How do you grip a surface where positive and negative charges sit side by side? Our target, a LysR family helix-turn-helix regulatory protein from Bacillales, offers a helical face crowded with arginines and glutamates, with some nonpolar side chains among them. A charged group that reaches for one partner here can easily land beside a charge of its own sign.

Here is the target: MELRHLKTFRTVAKRGGFTRAGEELGYAQSTITSHIHALEEELGSPLFDRLGKRTVLTEAGQRLLPYAEEMDRLSREAAETVVTEETPSGPLRIGAPESLLVYRLPTILYEYR

And here is the starting antibody Fv: VH: EVQLVESGGGLIQPGGSLRLSCAASGLTLSDYDMSWVRQAPGKGLEWVSVIRVLGRTFYADSVKGRFTISRDNSKNTLYLQMNSLRAEDTAVYYCARPSFPEPSWGQGTLVTVSS VL: DIQMTQSPSSLSASVGDRVTITCQASQDIDSRLNWYQQKPGKAPKLLIYDASYLQTGVPSRFSGSGSGTDFTFTISSLQPEDIATYYCQQDYSAPYTFGQGTRLEIK

Predicted starting complex, target first:
Amino acid sequence: MELRHLKTFRTVAKRGGFTRAGEELGYAQSTITSHIHALEEELGSPLFDRLGKRTVLTEAGQRLLPYAEEMDRLSREAAETVVTEETPSGPLRIGAPESLLVYRLPTILYEYR
Amino acid sequence: EVQLVESGGGLIQPGGSLRLSCAASGLTLSDYDMSWVRQAPGKGLEWVSVIRVLGRTFYADSVKGRFTISRDNSKNTLYLQMNSLRAEDTAVYYCARPSFPEPSWGQGTLVTVSS
Amino acid sequence: DIQMTQSPSSLSASVGDRVTITCQASQDIDSRLNWYQQKPGKAPKLLIYDASYLQTGVPSRFSGSGSGTDFTFTISSLQPEDIATYYCQQDYSAPYTFGQGTRLEIK
């Protein structure tokens, strides 16, 4: 299961269509279709259905969506961790953690302690 | 059809404890992020807590350390354990899957914290 | 914590008017913003998710726009049944905070 396929899945679900998802992600519709088919084949269940002209989540799609959102949140957190003072290519210690500490978000750092 | 039914509200003295329950039918709670949202009489909505699908829990600052969200998958029931209650915790408490794709909210249960 | 500030706190408008409510986040929340309608004695109802997408079953006179920190909710032609309090909420990062609400009345 690939993170890029899950991102495509989330985008199709929220935009209600493969064409709209392709416009947002900058992918051809055939790429969007390929990502969704790969997920559906791996999971053994359709993730989307038709409701009139809209593309909607199946029950399986509805169950997958919270996991896809959680994986996206974890990916974001992991990327933020990499922007620390131990970044090997440069001194970007001033990244997200220090920006959060200075004025506006001391509570977040305190809560994670 | 999805139904969320809260219970366990009532009158309690400051410093007391209550456990709210939310019985679900028509969905399996462990498949979704589930939230508690409260509303003091005449006031706006306040997000209280979430338990996310992988089991991580989060709390509003106003309740952190005093409230605990949990679920019992065998009973398909969400809980909010409320300890060290204060007058400002007086509110209607909603159990919710609040957002896209299929939002669902309970009817709410009233908690009154008064001497 | 991300603070959500709604404006105005209340407003009064006539049937058929265009109504605009704004919501400002204390930090960039991408497009992770929801709009809810709440009528007295009722649970909130989701109208708009992800800043701009209309929830199933919600009339097309409701719309939302914005990204980053500044968001707008619009009713294109106010109807009598739109009397309610409206809330924005971010779901970018827990705590998933609400705005303070905007009470909408019909003149």

Every structure and outcome we discuss is a model's prediction, with no laboratory measurement behind it. Residues are numbered sequentially along each chain, not by an antibody convention. We compare each mutant with the template, meaning the best design so far.

## Mutant 1: light-chain Y92F

We begin in CDR-L3, where Tyr92 rests against target Arg76 and shares a backbone hydrogen bond with it. Y92F removes the ring's hydroxyl. Predicted binding is about the same, and we keep the starting template. Phenylalanine retains the packing without the hydrogen bond, suggesting that this bond adds little.

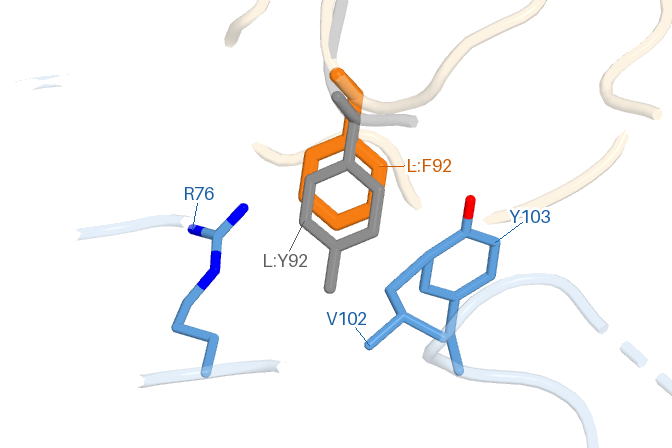
Light-chain Y92F, with the old side chain in gray, the new in orange, and target Arg76, Val102 and Tyr103 in blue. Only one of the repeated predictions is pictured each time, with dashes for its possible hydrogen bonds; the discussion ignores those that don't recur across predictions.

## Mutant 2: light-chain Q27L and D50W

Gln27, in CDR-L1, has no lasting target contact, while Asp50, in CDR-L2, packs and forms a salt bridge with target Lys14. With both replaced, the antibody is far less likely to bind, by the model, which cannot place it reliably. Trading a small counter-charge for a bulky indole is a plausible cause, though neither mutation is tested alone.

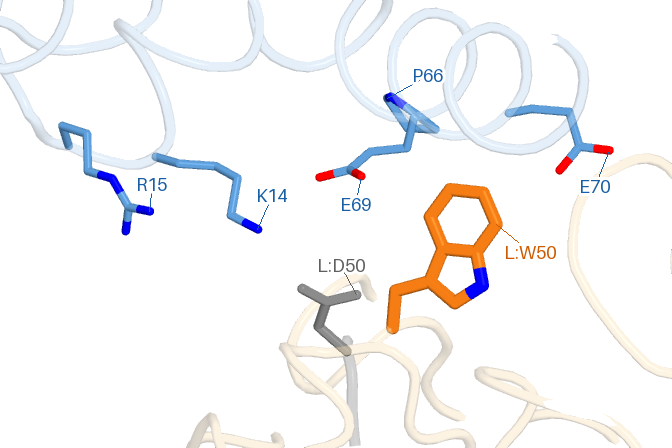
Light-chain D50W, with target Lys14, Arg15, Pro66, Glu69 and Glu70.

## Mutant 3: heavy-chain D31Y and L54T

Now to the heavy chain. Asp31 of CDR-H1 lies against target Arg63, and Leu54 of CDR-H2 against target Tyr67 and Glu70. The modelled interface improves, and this pair enters the template.

Both new residues keep those contacts, and Thr54 adds a hydrogen bond to Glu70. A hydroxyl probably suits that carboxylate better than a hydrocarbon does, while Tyr31 offers the arginine a broad ring. Either or both could account for the gain.

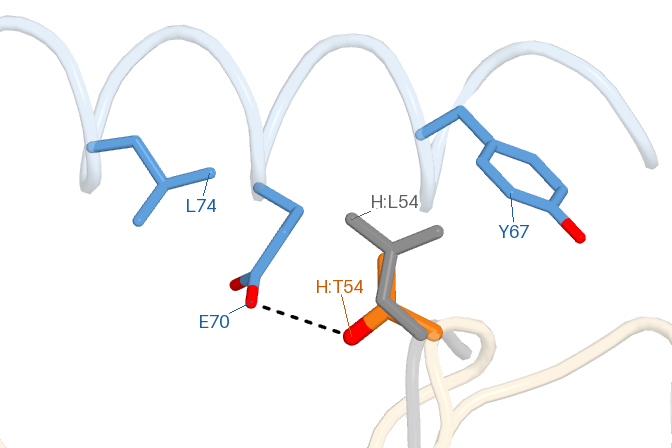
Heavy-chain L54T, with target Tyr67, Glu70 and Leu74.

## Mutant 4: light-chain S52D

Ser52, in CDR-L2, has no regular partner on the target. What happens if we give it a negative charge? The prediction hardly moves, so serine stays. Asp52 does form a salt bridge with target Arg15, but the attraction may only repay the cost of drawing both charges away from water.

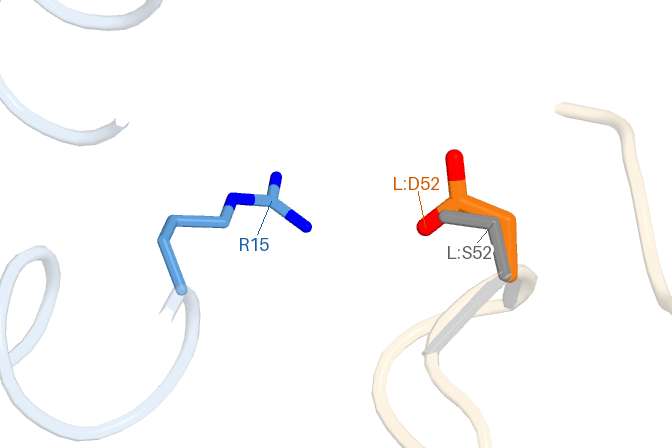
Light-chain S52D, with target Arg15.

## Mutant 5: heavy-chain Y31S and light-chain D91E

Here we shrink Tyr31, which leans on target Arg63, and lengthen Asp91, a CDR-L3 residue with no persistent contact. Predicted binding is weaker, and the template stands. Ser31 only grazes target Arg63 and Pro66, and Glu91 finds no partner. Lost packing is a reasonable explanation, although the glutamate may contribute.

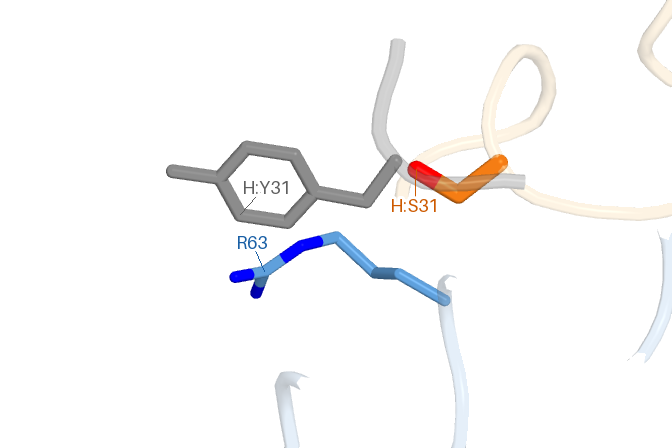
Heavy-chain Y31S, with target Arg63.

## Mutant 6: light-chain D50S and Y53W

Both mutations fall in CDR-L2, where Asp50 pairs with target Lys14, and Tyr53 packs and hydrogen-bonds with target Arg15. Together they are predicted to destabilize the complex severely, and we discard them. No dependable pose emerges, so we can only infer that losing the acid, enlarging the ring, or both, disturbs the fit to this basic patch.

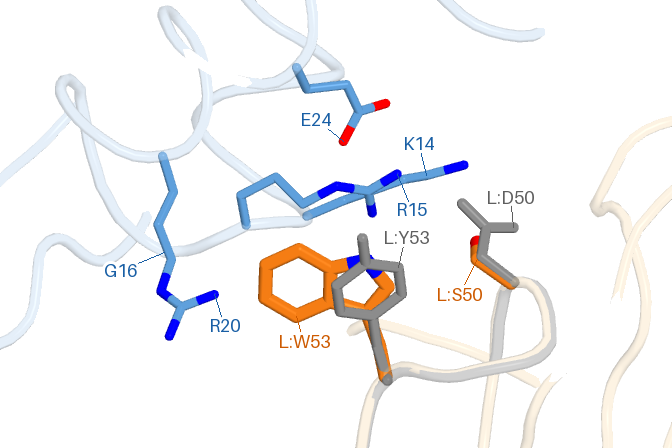
Light-chain D50S and Y53W laid onto the template's pose, with target residues including Lys14, Arg15 and Glu24.

## Mutant 7: light-chain Y53Q and D91E

This time Tyr53, the partner of target Arg15, becomes glutamine, and the unengaged Asp91 again becomes glutamate. The modelled interface deteriorates, so neither is kept.

Gln53 still touches Arg15 but makes no hydrogen bond, Glu91 remains unpaired, and light-chain framework Tyr49 stops packing against target Lys14. A looser fit there could explain it. Notice, though, that mutant 5 shares D91E, which might carry its own cost.

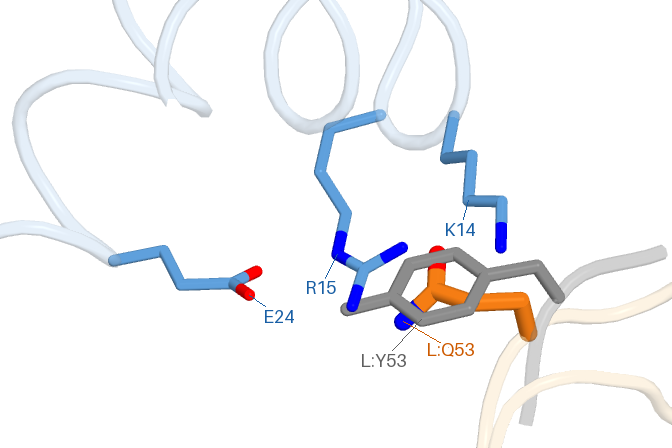
Light-chain Y53Q, with target Lys14, Arg15 and Glu24.

## Mutant 8: heavy-chain R97H and light-chain S93R

Arg97 of CDR-H3 just brushes target Gln62, and Ser93 of CDR-L3 scarcely reaches target Arg76. By the model, the double mutant is about as likely to bind as the template, which we retain. His97 has no steady contact, while Arg93 gains a salt bridge to target Glu80. These mutations could each be neutral, or they could cancel.

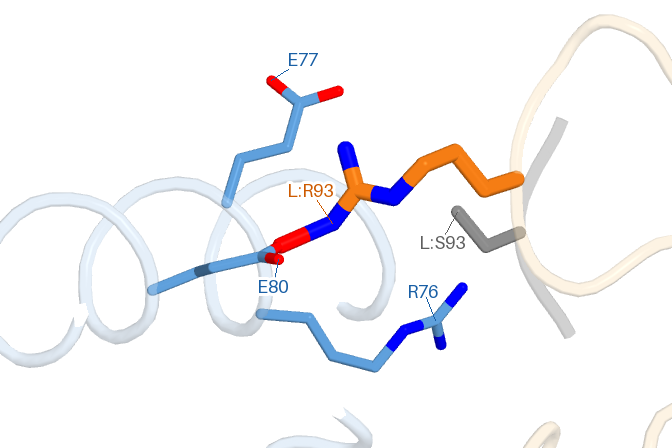
Light-chain S93R, with target Arg76, Glu77 and Glu80.

## Mutant 9: heavy-chain R97H

Now take R97H alone, replacing the arginine that skims target Gln62. Predicted binding is essentially unchanged, and the template stays. Histidine again makes no lasting contact. The arginine therefore seems dispensable, and by comparison the previous mutant's bridge to target Glu80 seems worth little.

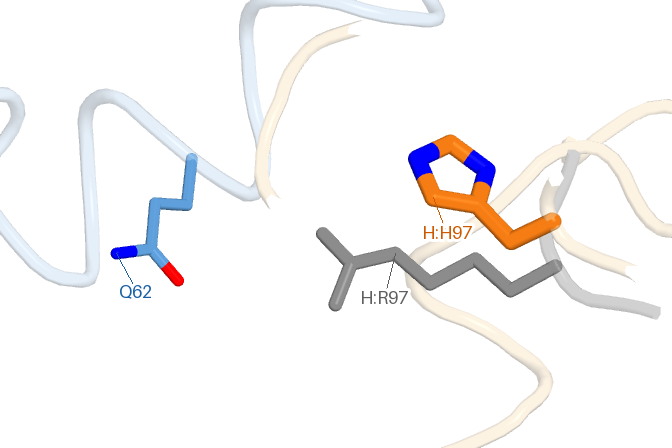
Heavy-chain R97H, with target Gln62.

## Mutant 10: heavy-chain F58H

Phe58 sits in CDR-H2 without consistently touching the target, and F58H gives it a smaller, more polar ring. This mutation is predicted to stabilize the complex, and we carry it forward.

His58 makes no steady contact either. Nearby heavy-chain Arg56, however, now packs against target Leu74, while approaching the like charge of target Arg73. The benefit may come indirectly, from how the loop settles, but the contacts do not establish that.

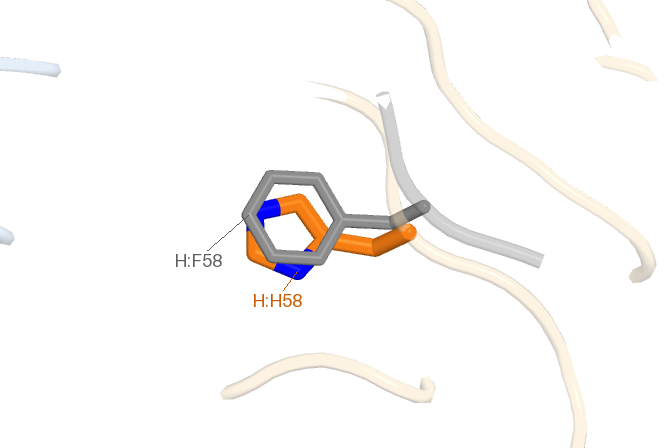
Heavy-chain F58H, with no target residue near enough to draw.

## Mutant 11: heavy-chain R56N and light-chain D50E

Besides touching target Leu74, Arg56 bridges target Glu70 and Glu77; Asp50 still pairs with target Lys14. Mutating both makes the antibody less likely to bind, by the model, and we keep the template.

Glu50 preserves the lysine contacts. Asn56, in contrast, hardly reaches Glu70, and heavy-chain Thr54 loses its packing and hydrogen bond there too. That points toward the missing arginine, without isolating it.

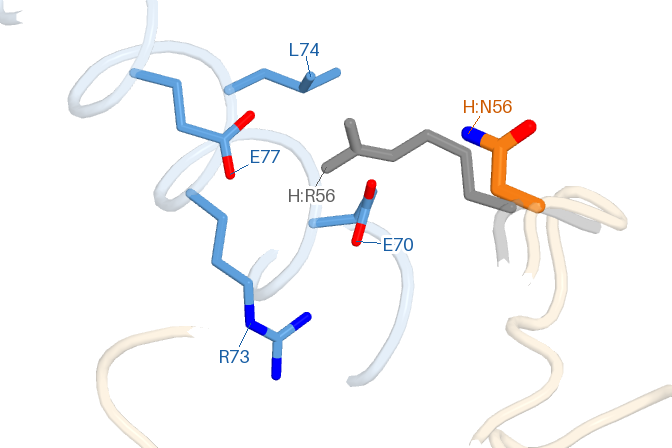
Heavy-chain R56N, with target Glu70, Arg73, Leu74 and Glu77.

## Mutant 12: heavy-chain R52Q and light-chain Y53N

Arg52 of CDR-H2 embodies our opening problem: it lies against target Glu70, forming a salt bridge, and against the like-charged target Arg73. Tyr53 now rests on target Lys14 and Arg15 and hydrogen-bonds to target Glu24. With amides at both positions, predicted binding is far weaker, and we adopt neither.

Gln52 hydrogen-bonds to Glu70 and Asn53 to Arg15, but the antibody shifts, and heavy-chain Arg56 leaves target Leu74. Apparently these hydrogen bonds cannot replace the lost packing.

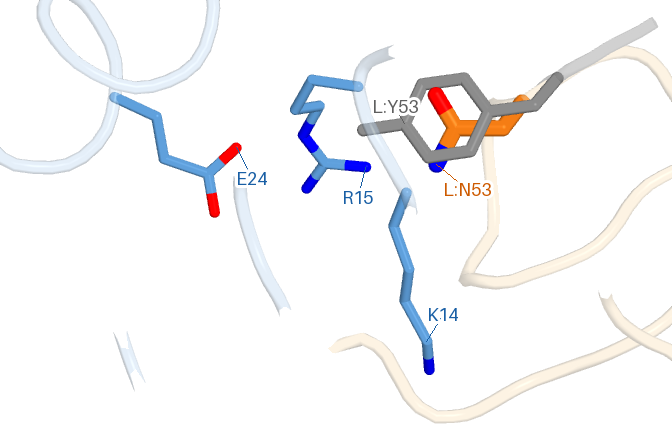
Light-chain Y53N, with target Lys14, Arg15 and Glu24.

## Mutant 13: heavy-chain D33Y and light-chain Y92E

Asp33 of CDR-H1 forms a salt bridge with target Arg73, and Tyr92 lies against target Arg76. So an acid becomes a ring, and a ring an acid. The modelled interface deteriorates sharply, leaving the template in place.

Tyr33 packs against Arg73, and Glu92 pairs with Arg76 but sits near target Glu80. The pose moves, forming other salt bridges while heavy-chain Thr54 and Arg56 lose their polar links to target Glu70. The new pairings seem a poor exchange for the original arrangement.

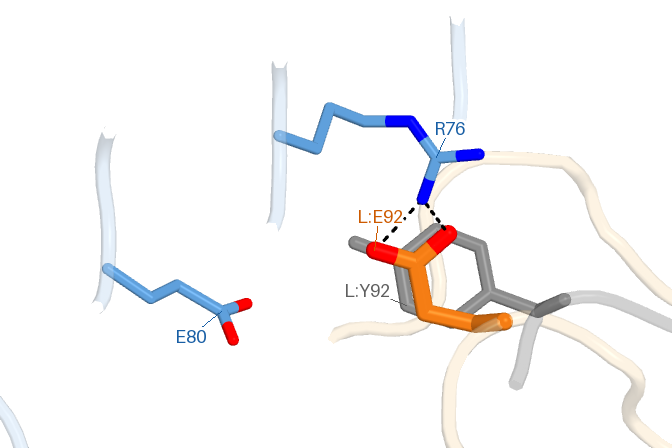
Light-chain Y92E, with target Arg76 and Glu80.

## Mutant 14: heavy-chain P101L

Pro101, in CDR-H3, currently touches target Leu65. Leucine makes no appreciable difference to predicted binding, so proline remains. Leu101 contacts target Leu57 and Gln62 instead; on the light chain, Asp50 gains a bridge to target Arg15 and Tyr49 loses its packing on target Lys14. Gains and losses presumably balance.

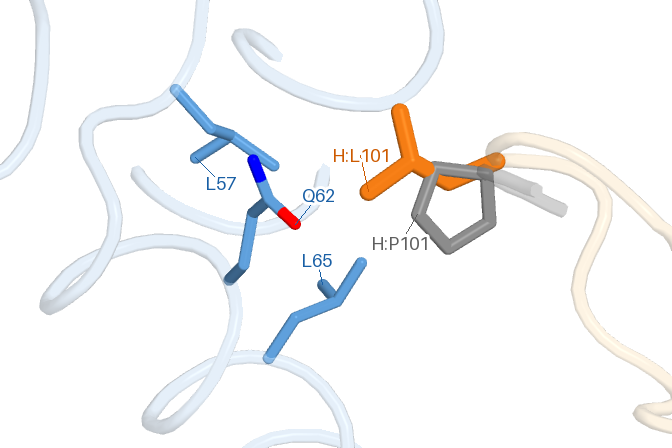
Heavy-chain P101L, with target Leu57, Gln62 and Leu65.

## Mutant 15: heavy-chain D33P and F100K

Asp33 supplies a counter-charge for target Arg73, while Phe100 of CDR-H3 nestles among target Ala13, Lys14 and Leu65. These mutations are predicted to destabilize the complex greatly, and both are dropped. The model settles on no trustworthy pose. Proline removes the acid and constrains the backbone, and lysine brings positive charge to a largely nonpolar patch beside Lys14, so either could be responsible.

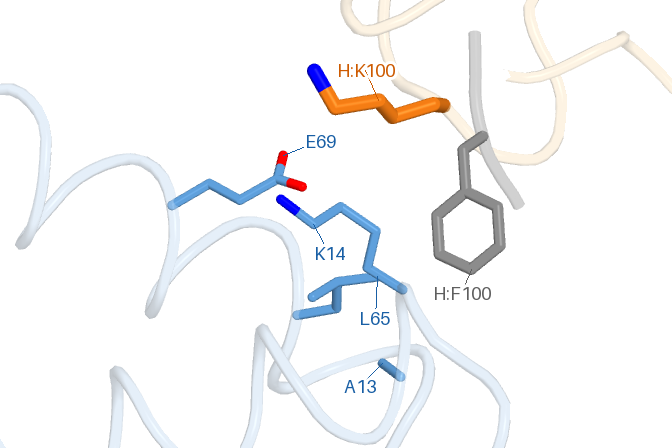
Heavy-chain F100K, with target Ala13, Lys14, Leu65 and Glu69.

## Mutant 16: heavy-chain R52Y and light-chain Y53V

We return to Arg52, against target Glu70 and Arg73, and Tyr53, which contacts target Lys14, Arg15 and Glu24. Predicted binding is stronger, and this mutant becomes the template.

Tyr52 packs against Arg73 without charge repulsion, and Val53 against Arg15. Light-chain Ser52 gains a hydrogen bond to Arg15, and light-chain Asp50 switches its salt bridge from Lys14 to Arg15, despite nearing Glu24. Set beside mutant 12, this suggests that packing matters more at this pair of positions than their own polar bonds, though we cannot divide the credit.

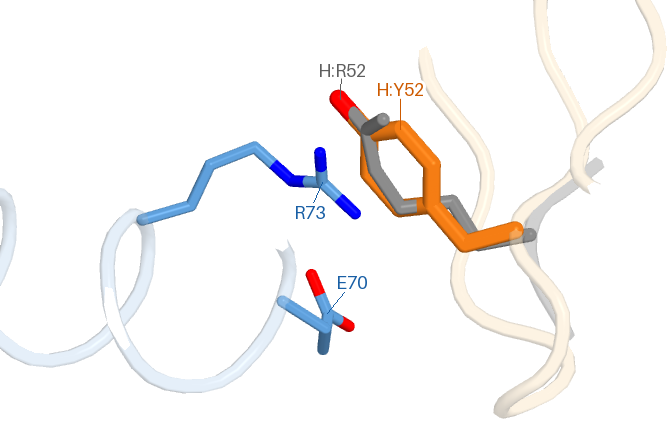
Heavy-chain R52Y, with target Glu70 and Arg73.

## Mutant 17: heavy-chain T54N and R56D

Thr54 touches target Tyr67 and hydrogen-bonds to target Glu70, while Arg56 spans target Glu70 and Glu77. By the model, this mutant is much less likely to bind, and the template holds. There is no reliable pose to inspect, but an aspartate facing those glutamates would probably be repelled, and asparagine may fit less well than threonine.

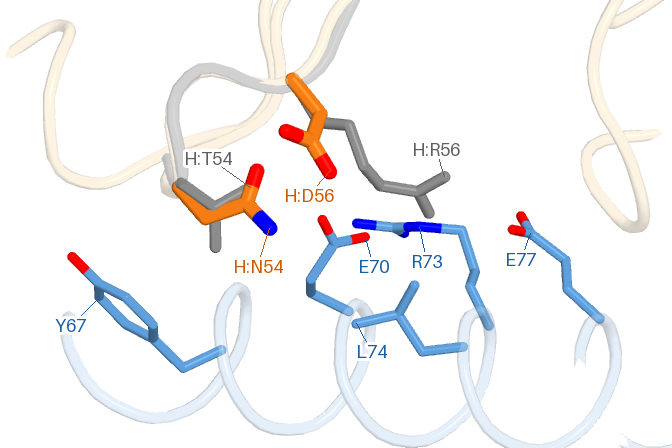
Heavy-chain T54N and R56D laid onto the template's pose, with target Tyr67, Glu70, Arg73, Leu74 and Glu77.

## What this target asks of a binder

The best design overall is mutant 16, carrying heavy-chain D31Y, R52Y, L54T and F58H with light-chain Y53V. Its interface is modelled with confidence, and its predicted binding is far stronger than at the start.

Here is its sequence: VH: EVQLVESGGGLIQPGGSLRLSCAASGLTLSYYDMSWVRQAPGKGLEWVSVIYVTGRTHYADSVKGRFTISRDNSKNTLYLQMNSLRAEDTAVYYCARPSFPEPSWGQGTLVTVSS VL: DIQMTQSPSSLSASVGDRVTITCQASQDIDSRLNWYQQKPGKAPKLLIYDASVLQTGVPSRFSGSGSGTDFTFTISSLQPEDIATYYCQQDYSAPYTFGQGTRLEIK

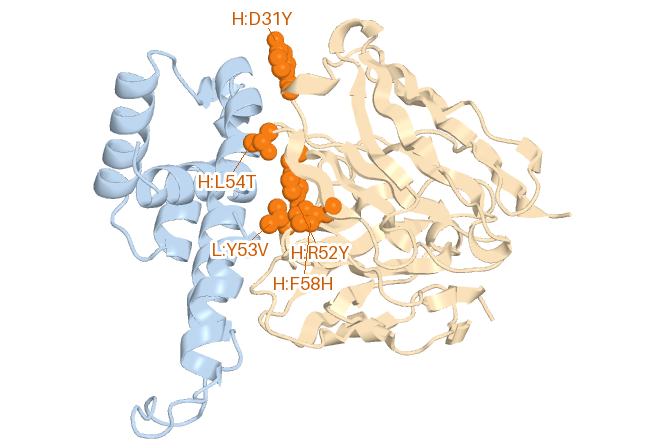
The final complex, with the target in pale blue, the antibody in pale orange, and side chains that differ from the start as orange spheres.

So what do the predictions favor? On the heavy chain, they favor tyrosines at 31 and 52 against target Arg63 and Arg73, with Asp33 as counter-charge to the latter. Target Glu70 and Glu77 suit a long, positive side chain at heavy-chain 56, joined at Glu70 by a small hydroxyl at 54, with histidine nearby at 58. Heavy-chain Val53 covers target Pro66 and Tyr67, while heavy-chain Phe100 and Pro101 supply nonpolar contact around target Leu65.

On the light chain, the favored arrangement meets target Lys14 and Arg15 with Tyr49, an acid at 50, Ser52 and a compact nonpolar residue at 53. Light-chain Arg32, never mutated, bridges target Glu69 and Asp72, and an aromatic ring at light-chain 92 covers target Arg76.

The predictions disfavor mutants that remove the charges at heavy-chain 33 and 56 or light-chain 50, or that put charges in place of the rings at heavy-chain 100 and light-chain 92, although all of that evidence comes from paired mutations. Extra salt bridges at the edge bring no evident gain. What they favor is keeping the central charges matched and giving the target's arginines a surface to lie against.